The target is a DUF4828 domain-containing protein from Ligilactobacillus, possibly a single domain of it: MKLKRFGKRRPNLNRNKLRKLFRLNKKHPKQNNALPAIYSGNWKFIDERSSRTHHLLISSDLAISLDGRSLPGSVLNLSQKELVFLDTYGYHLRIDAVDAHPISVYDEADNRVYQLYAARPSNH

The starting design is a minibinder of 63 residues: SIREEIESAIESLQQAIIDLIDFKAFIYENIAPSKEAKKARDTANAIISIFEEQIEELKELLQ

Folding the sequences together gives this model.
């Protein structure tokens, strides 16, 4: 719980200058940061044929780890509706989103679509 | 009985699918990316798809 109302509107007295500088500094990351935030996170999906749970970690710069291993590749498309990633094996991962929330992943390496769930810290 | 034999065949195919899933996981975890590794994973996927179709056909015999 944060009580952040302690006079922070004008701590440095040049707020309009700082906002302009922030806009200039944010221009490159702003172009990419709003869309990556839809997909970044710690996700899981379940292959019910084998009862395996897979863990998909997507960093804020859209680096992907699958089951604890870095998955080298590149992002081919990034929008409000999808993230398409091509790994160095030549397989695509496509994460579909609805209302800024990932709901499914197409895993071409398995030729399957899985439901995505947020991963939670494990019980100890 | 014929039903027991059909169920046994289904279980054998399901286990083969699991073994192929494990085979793909082994490749991902232990083998560097290559065209050969991709071909092995793609071949496993094709075999899994065939077995899934066979399982569905066998299940219809149990209807």
């Amino acid at each position: 719980m944060k009580l952040k109302r302690f006079g922070k509107r004008r701590p440095n007295l040049n707020r309009n200058k700082l906002r302009k500088l922030f806009r200039l500094n944010k221009k490159h990351p702003k172009q990419n940061n709003a869309l990556p935030a839809i997909y970044s996170g710690n996700w899981k999906f379940i292959d019910e044929r084998s009862s395996r749970t897979h863990h998909l970690l997507i960093s804020s710069d859209l680096a992907i780890s699958l089951d604890g291993r870095s998955l080298p590749g590149s992002v081919l498309n990034l929008s409000q509706k999808e993230l398409v990633f091509l790994d160095t094996y030549g397989y695509h991962l496509r994460i579909d989103a609805v209302d800024a929330h990932p709901i499914s992943v197409y895993d071409e390496a398995d030729n399957r679509v899985y439901q995505l769930y947020a991963a939670r810290p494990s019980n100890h | 009985s014929i039903r027991e034999e059909i169920e046994s065949a289904i279980e054998s195919l399901q286990q083969a699918i699991i073994d192929l899933i494990d085979f793909k996981a082994f490749i991902y975890e232990n083998i560097a990316p290559s065209k050969e590794a991709k071909k092995a994973r793609d071949t496993a996927n094709a075999i899994i798809s065939i077995f899934e179709e066979q399982i569905e056909e066998l299940k219809e015999l149990l209807q």

The site spans strands and loops of the target. It offers the basic side chains of Arg49, Arg52 and Arg112, the acidic Asp110, a patch formed by Leu66, Arg69 and Leu71, and the aromatic pair Tyr89 and Tyr91. The binder meets it with two helices and the loop between them. All structures and outcomes here are computed, reflecting predicted interface quality without experimental support. Each variant is made from the parent sequence, meaning the best design so far, and compared with it.

The first variant changes proline 33 to methionine in the binder's loop, where the proline rests against target Tyr89. It is inferior by the score. Methionine still reaches Tyr89 but adds no partner, and binder Lys38 loses its contact with target Gly90. Proline's rigidity may help to shape the loop, and it stays.

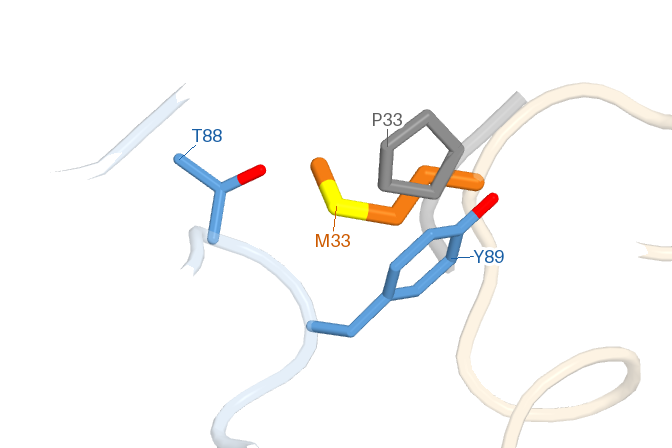
Proline 33 to methionine, with the old side chain in gray, the new one in orange and target Thr88 and Tyr89 in blue. In every panel, a dashed line is a polar contact in that particular model; some don't hold up in repeat predictions, and the text doesn't count them.

In helix 1, binder Glu29 lies against target Arg69. Changing glutamate 29 to tryptophan gives a variant that is superior by the score, and it becomes the parent sequence. The indole covers target Leu66 and Leu71 as well as Arg69, which suggests that this patch suits a broad, mostly nonpolar side chain. Elsewhere a few packing contacts are lost, while binder Ile17 reaches target Arg49 and hydrogen bonds appear from binder Tyr28 to target Asp87 and from the backbone of binder Ile27 to target Tyr89.

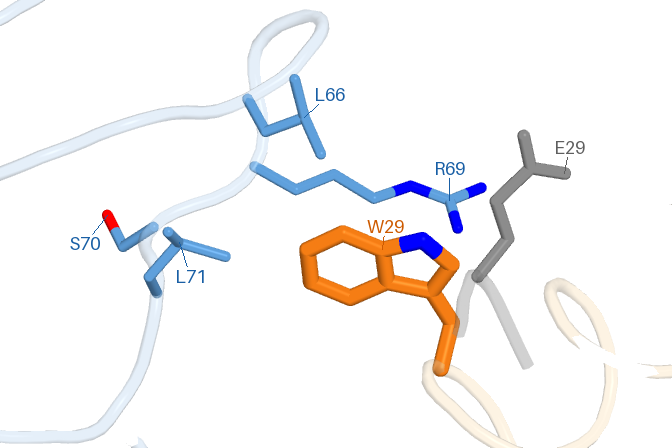
Glutamate 29 to tryptophan, shown with target Leu66, Arg69, Ser70 and Leu71.

Binder Lys24, also in helix 1, forms a salt bridge with target Asp110 while sitting near the positive charge of target Arg49. The substitution of lysine 24 to tyrosine is far inferior by the score. The tyrosine hydrogen bonds to both residues, and binder Arg41 leaves target Tyr89 for Ala109 and Asp110. Neutral hydrogen bonds may be a poor exchange for the lysine's salt bridge, although the rearrangement of Arg41 could also contribute.

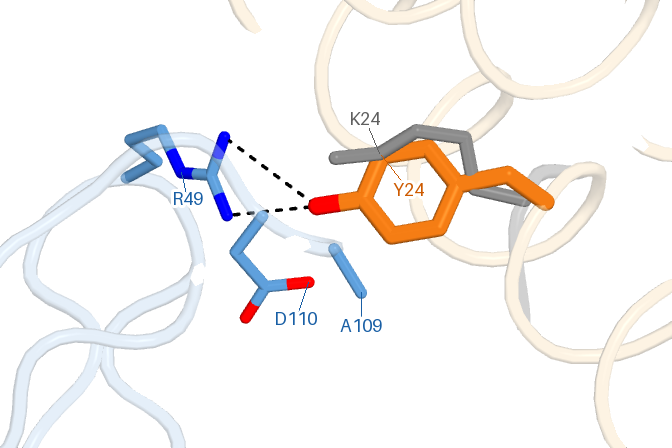
Lysine 24 to tyrosine, shown with target Arg49, Ala109 and Asp110.

The next variant changes tryptophan 29 to glutamine, replacing the ring that lies over target Leu66, Arg69 and Leu71. By the score it is far inferior, so tryptophan stays. Glutamine touches only Arg69, as the original glutamate did. Since both the neutral and the acidic side chain fall short, the tryptophan's advantage probably comes from covering the leucines more than from removing a charge.

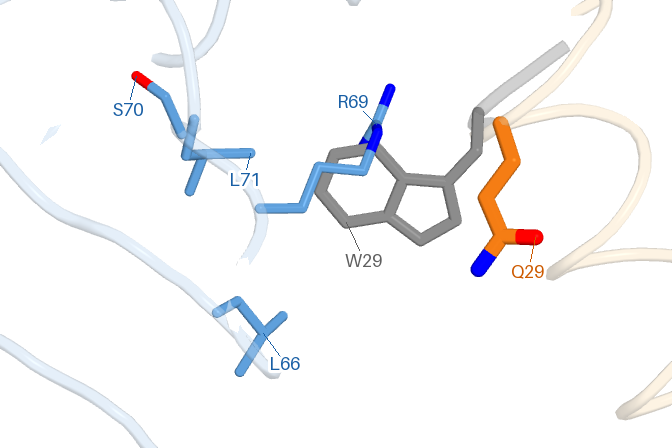
Tryptophan 29 to glutamine, shown with target Leu66, Arg69, Ser70 and Leu71.

Earlier in helix 1, binder Ile18 sits against target Ser50. The variant carrying isoleucine 18 to threonine is inferior by the score. Threonine gives up that contact and only grazes target Arg52, so the smaller, more polar side chain seems to fill this edge of the interface less well.

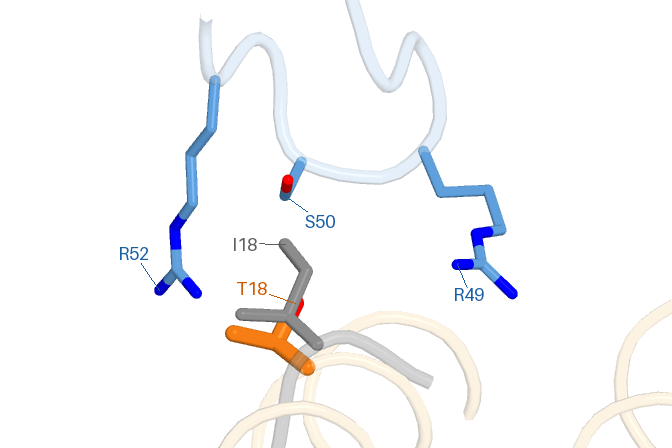
Isoleucine 18 to threonine, shown with target Arg49, Ser50 and Arg52.

In helix 2, binder Lys38 lies along target Tyr89 and Tyr91. Reversing its charge, lysine 38 to glutamate, proves far inferior by the score. The binder can no longer be placed reliably, so there are no new contacts to interpret. One plausible reason is that lysine's long aliphatic stem and positive tip suit aromatic rings better than a shorter, acidic side chain does.

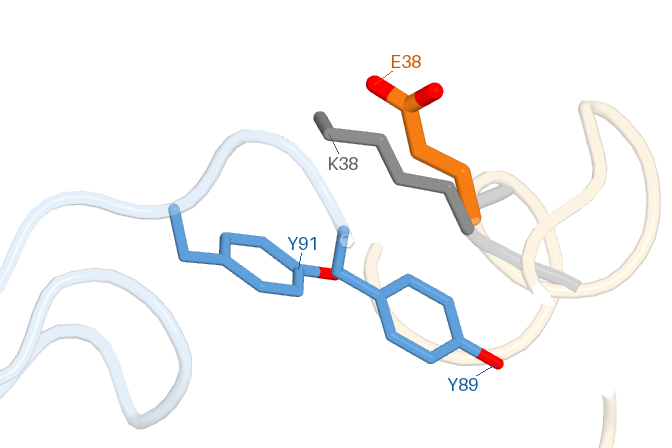
Lysine 38 to glutamate beside target Tyr89 and Tyr91, with the variant laid onto the parent's pose.

Farther along helix 2, binder Glu52 makes a salt bridge with target Arg112. With glutamate 52 changed to leucine, the design is superior by the score, and the substitution is carried forward. Leucine settles against target Arg49, while the contacts of binder Ile17 with Arg49 and binder Trp29 with target Leu66 drop away. An exposed salt bridge often contributes little, and nonpolar packing against an arginine side chain may be worth more here.

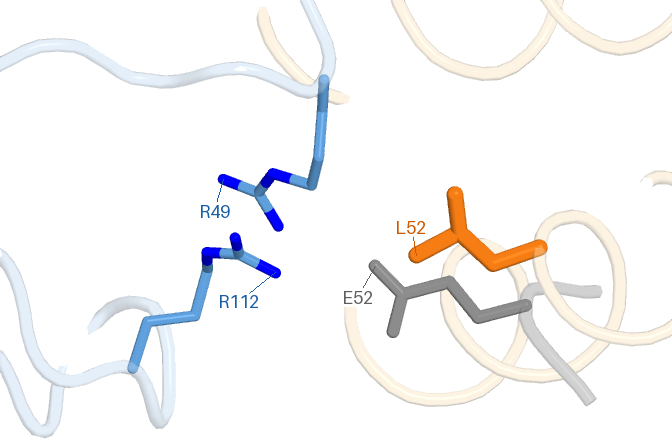
Glutamate 52 to leucine, shown with target Arg49 and Arg112.

One variant combines alanine 32 to phenylalanine in the loop with arginine 41 to isoleucine in helix 2. The alanine only brushes target Tyr89, whereas the arginine lies against Tyr89 and Tyr91 and hydrogen bonds to the latter. The pair is superior by the score, and both substitutions join Trp29 and Leu52 in the parent sequence. Phe32 remains in marginal contact with Tyr89, and Ile41 touches both tyrosines without the hydrogen bond. Target Tyr91 gains a hydrogen bond from the backbone of binder Lys38 and packing from binder Asp42, and binder Trp29 regains target Leu66. A compact hydrophobic residue may let helix 2 fit better around Tyr91, but neither substitution is tested alone, so neither can take the credit.

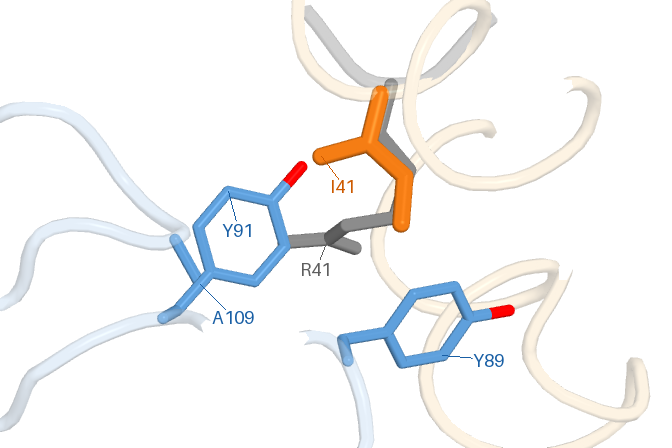
Arginine 41 to isoleucine, shown with target Tyr89, Tyr91 and Ala109.

Binder Tyr28 in helix 1 nestles among target Leu71, Asp87, Tyr89 and Ala109, with a hydrogen bond to Asp87. Changing tyrosine 28 to arginine leaves the design about level by the score, and the parent sequence keeps tyrosine. Arginine forms salt bridges with target Asp87 and Asp107 and still touches Ala109, while binder Asn45 loses target Asn111. The new charge pairs seem roughly to offset the lost packing.

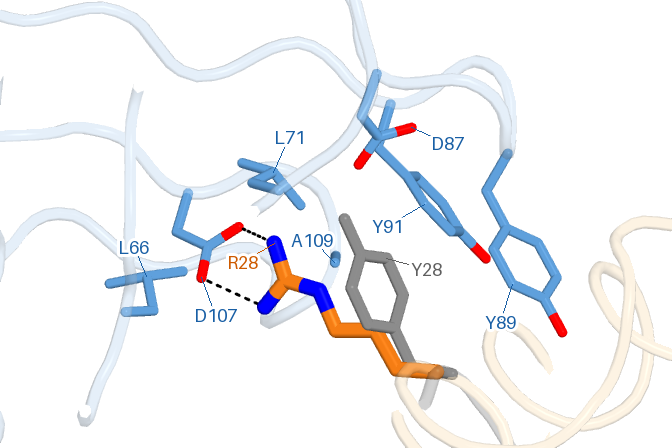
Tyrosine 28 to arginine, among target residues including Leu71, Asp87, Tyr89, Asp107 and Ala109.

The substitution of aspartate 22 to tyrosine alters a helix 1 residue that forms a salt bridge with target Arg52. The result is inferior by the score. Tyrosine finds no lasting partner on the target, so the charge pair is apparently lost with nothing in return.

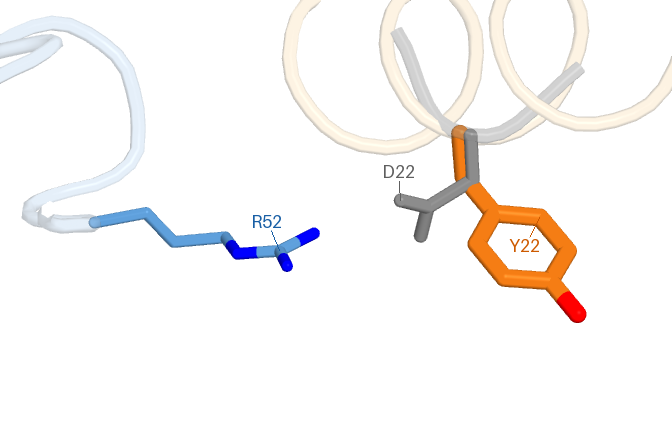
Aspartate 22 to tyrosine, shown with target Arg52.

Binder Asp42 in helix 2 both presses against target Tyr91 and hydrogen bonds to it. Changing aspartate 42 to serine makes the design far inferior by the score, and the prediction settles on no dependable placement. Serine can also form hydrogen bonds, but it is shorter and uncharged, and may be unable to hold the tyrosine as a carboxylate does.

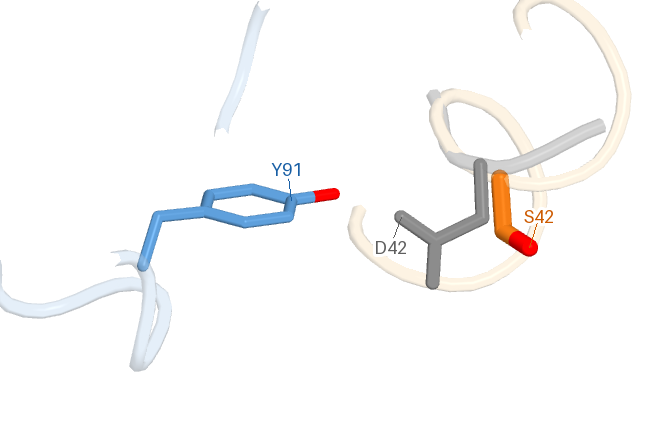
Aspartate 42 to serine beside target Tyr91, with the variant laid onto the parent's pose.

Another variant pairs aspartate 22 to tryptophan with leucine 52 to lysine, replacing the salt bridge partner of target Arg52 and the side chain resting on target Arg49. By the score, the combination is inferior. Trp22 hardly reaches Arg52, and Lys52 brings a positive charge close to target Arg112. Binder Ile18 also loses target Ser50, though binder Lys24 gains a hydrogen bond to the backbone of target Asp110. The missing salt bridge and the charge repulsion are both plausible costs, and this variant cannot separate them.

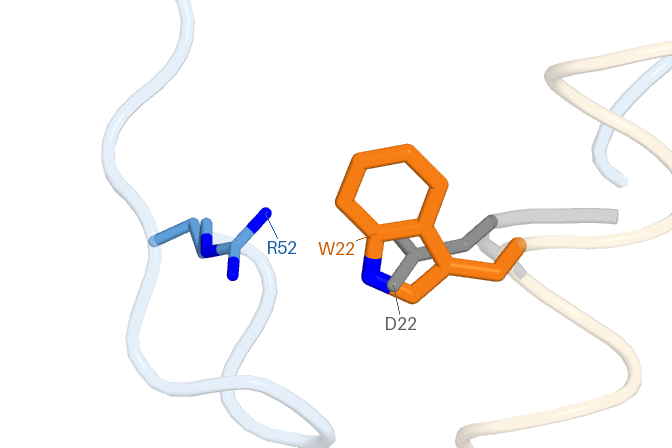
Aspartate 22 to tryptophan, shown with target Arg52.

In the loop, binder Ser34 makes only glancing contact with target Tyr89. Serine 34 to valine is essentially tied with the parent sequence by the score and is not kept. Valine does rest against Tyr89, but more contact may add little to a ring that the binder already surrounds.

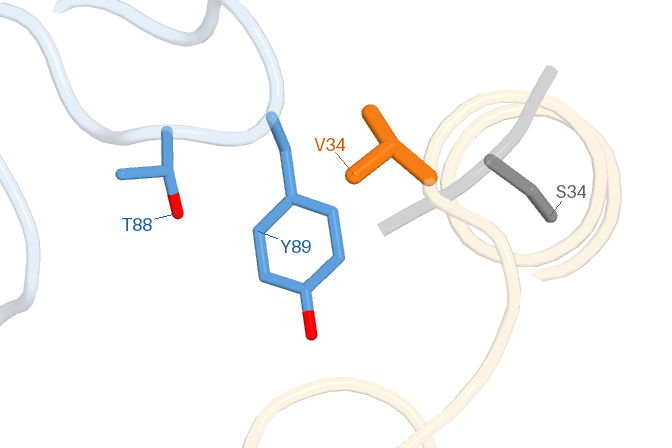
Serine 34 to valine, shown with target Thr88 and Tyr89.

Changing aspartate 42 to tyrosine puts an aromatic ring in place of the carboxylate that touches and hydrogen bonds to target Tyr91. This variant is far inferior by the score. The new ring holds no consistent contact with the target, and binder Asn45 loses its packing against target Asn111. Together with the serine result, this suggests that the position depends on aspartate's particular size and hydrogen bonding.

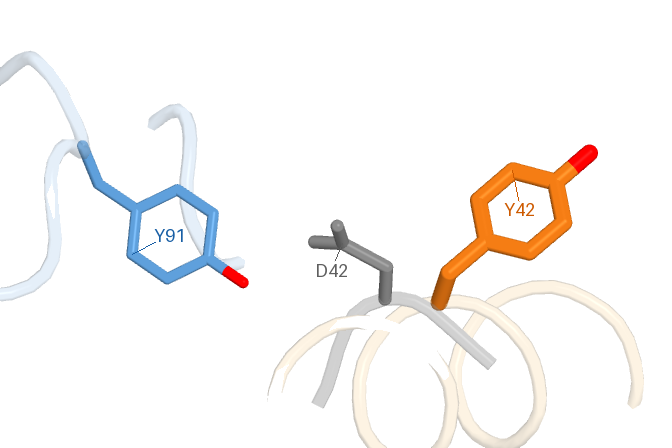
Aspartate 42 to tyrosine, shown with target Tyr91.

In the current parent sequence, binder Lys38 lies along target Tyr89 and Tyr91, and its backbone hydrogen bonds to Tyr91. Lysine 38 to arginine, which preserves the charge, is far inferior by the score. The binder shifts on the target, and the arginine has no stable partner. Positive charge alone is therefore not enough, and the results for glutamate and arginine both fit a need for lysine's slender, flexible shape.

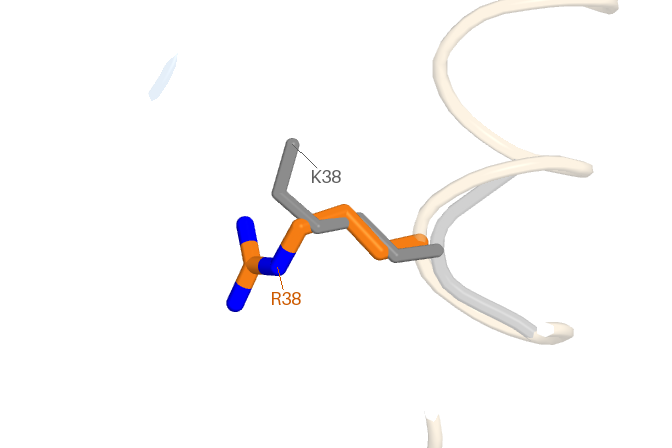
Lysine 38 to arginine, with the parent binder laid onto the variant's pose and no target residue drawn.

Isoleucine 31 to leucine in the loop is tried together with asparagine 45 to tyrosine in helix 2. The backbone of Ile31 hydrogen bonds to target Tyr89, while Asn45 hydrogen bonds to the backbone of target Ala109 and touches Asp110 and Asn111. The variant is far inferior by the score, and its position on the target is uncertain. A bulky ring may not fit where the small amide sits, but an effect of leucine on the loop cannot be excluded.

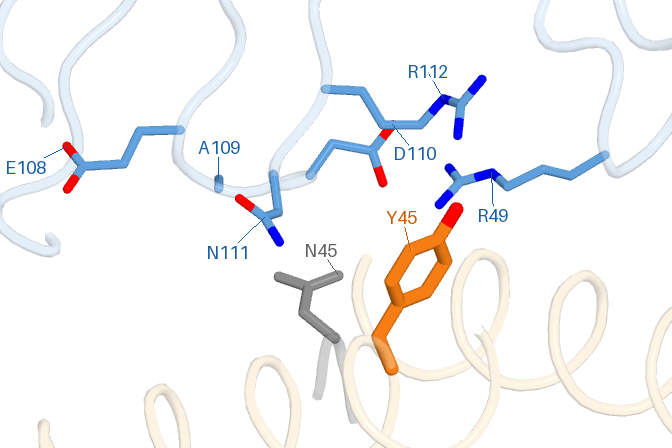
Asparagine 45 to tyrosine near target Arg49 and Glu108 through Arg112, with the variant laid onto the parent's pose.

The best design overall carries glutamate 29 to tryptophan, alanine 32 to phenylalanine, arginine 41 to isoleucine and glutamate 52 to leucine. It is far superior to the starting design by the score, and its interface is predicted with confidence.

Its sequence is: SIREEIESAIESLQQAIIDLIDFKAFIYWNIFPSKEAKKAIDTANAIISIFLEQIEELKELLQ

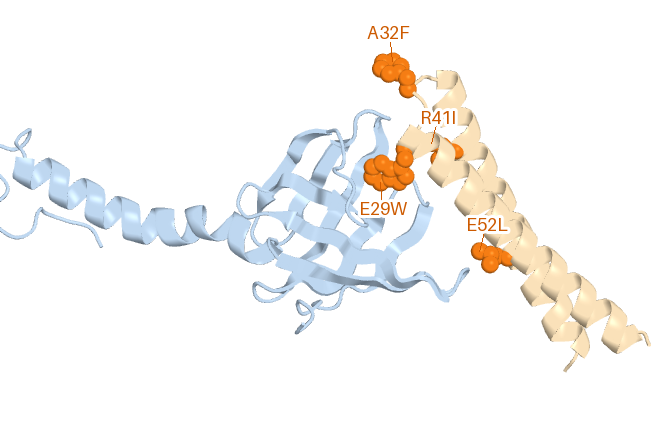
The whole final complex, with the target in pale blue, the binder in pale orange and the side chains that differ from the start as orange spheres.

The predictions favor a binder that closely surrounds target Tyr89 and Tyr91. On the binder, that means lysine at 38 and aspartate at 42, where every replacement tried is very costly, along with proline at 33 and backbone hydrogen bonds from positions 27 and 31. Isoleucine at 41 and phenylalanine at 32 are favored as a pair, and asparagine at 45 is worth retaining, though its evidence also comes from a double substitution. The predictions further prefer a large aromatic at 29 over target Leu66 and Leu71, and aliphatic side chains at 18 and 52 against target Ser50 and Arg49. Charge is favored at binder Lys24, opposite target Asp110, and at binder Asp22, opposite target Arg52. Position 28 accepts tyrosine or arginine, and position 34 serine or valine. For predicted binding, the changes to avoid are aromatics in place of those salt bridges, smaller polar residues at 18 or 29, probably a positive charge at 52, and even conservative substitutions at 38.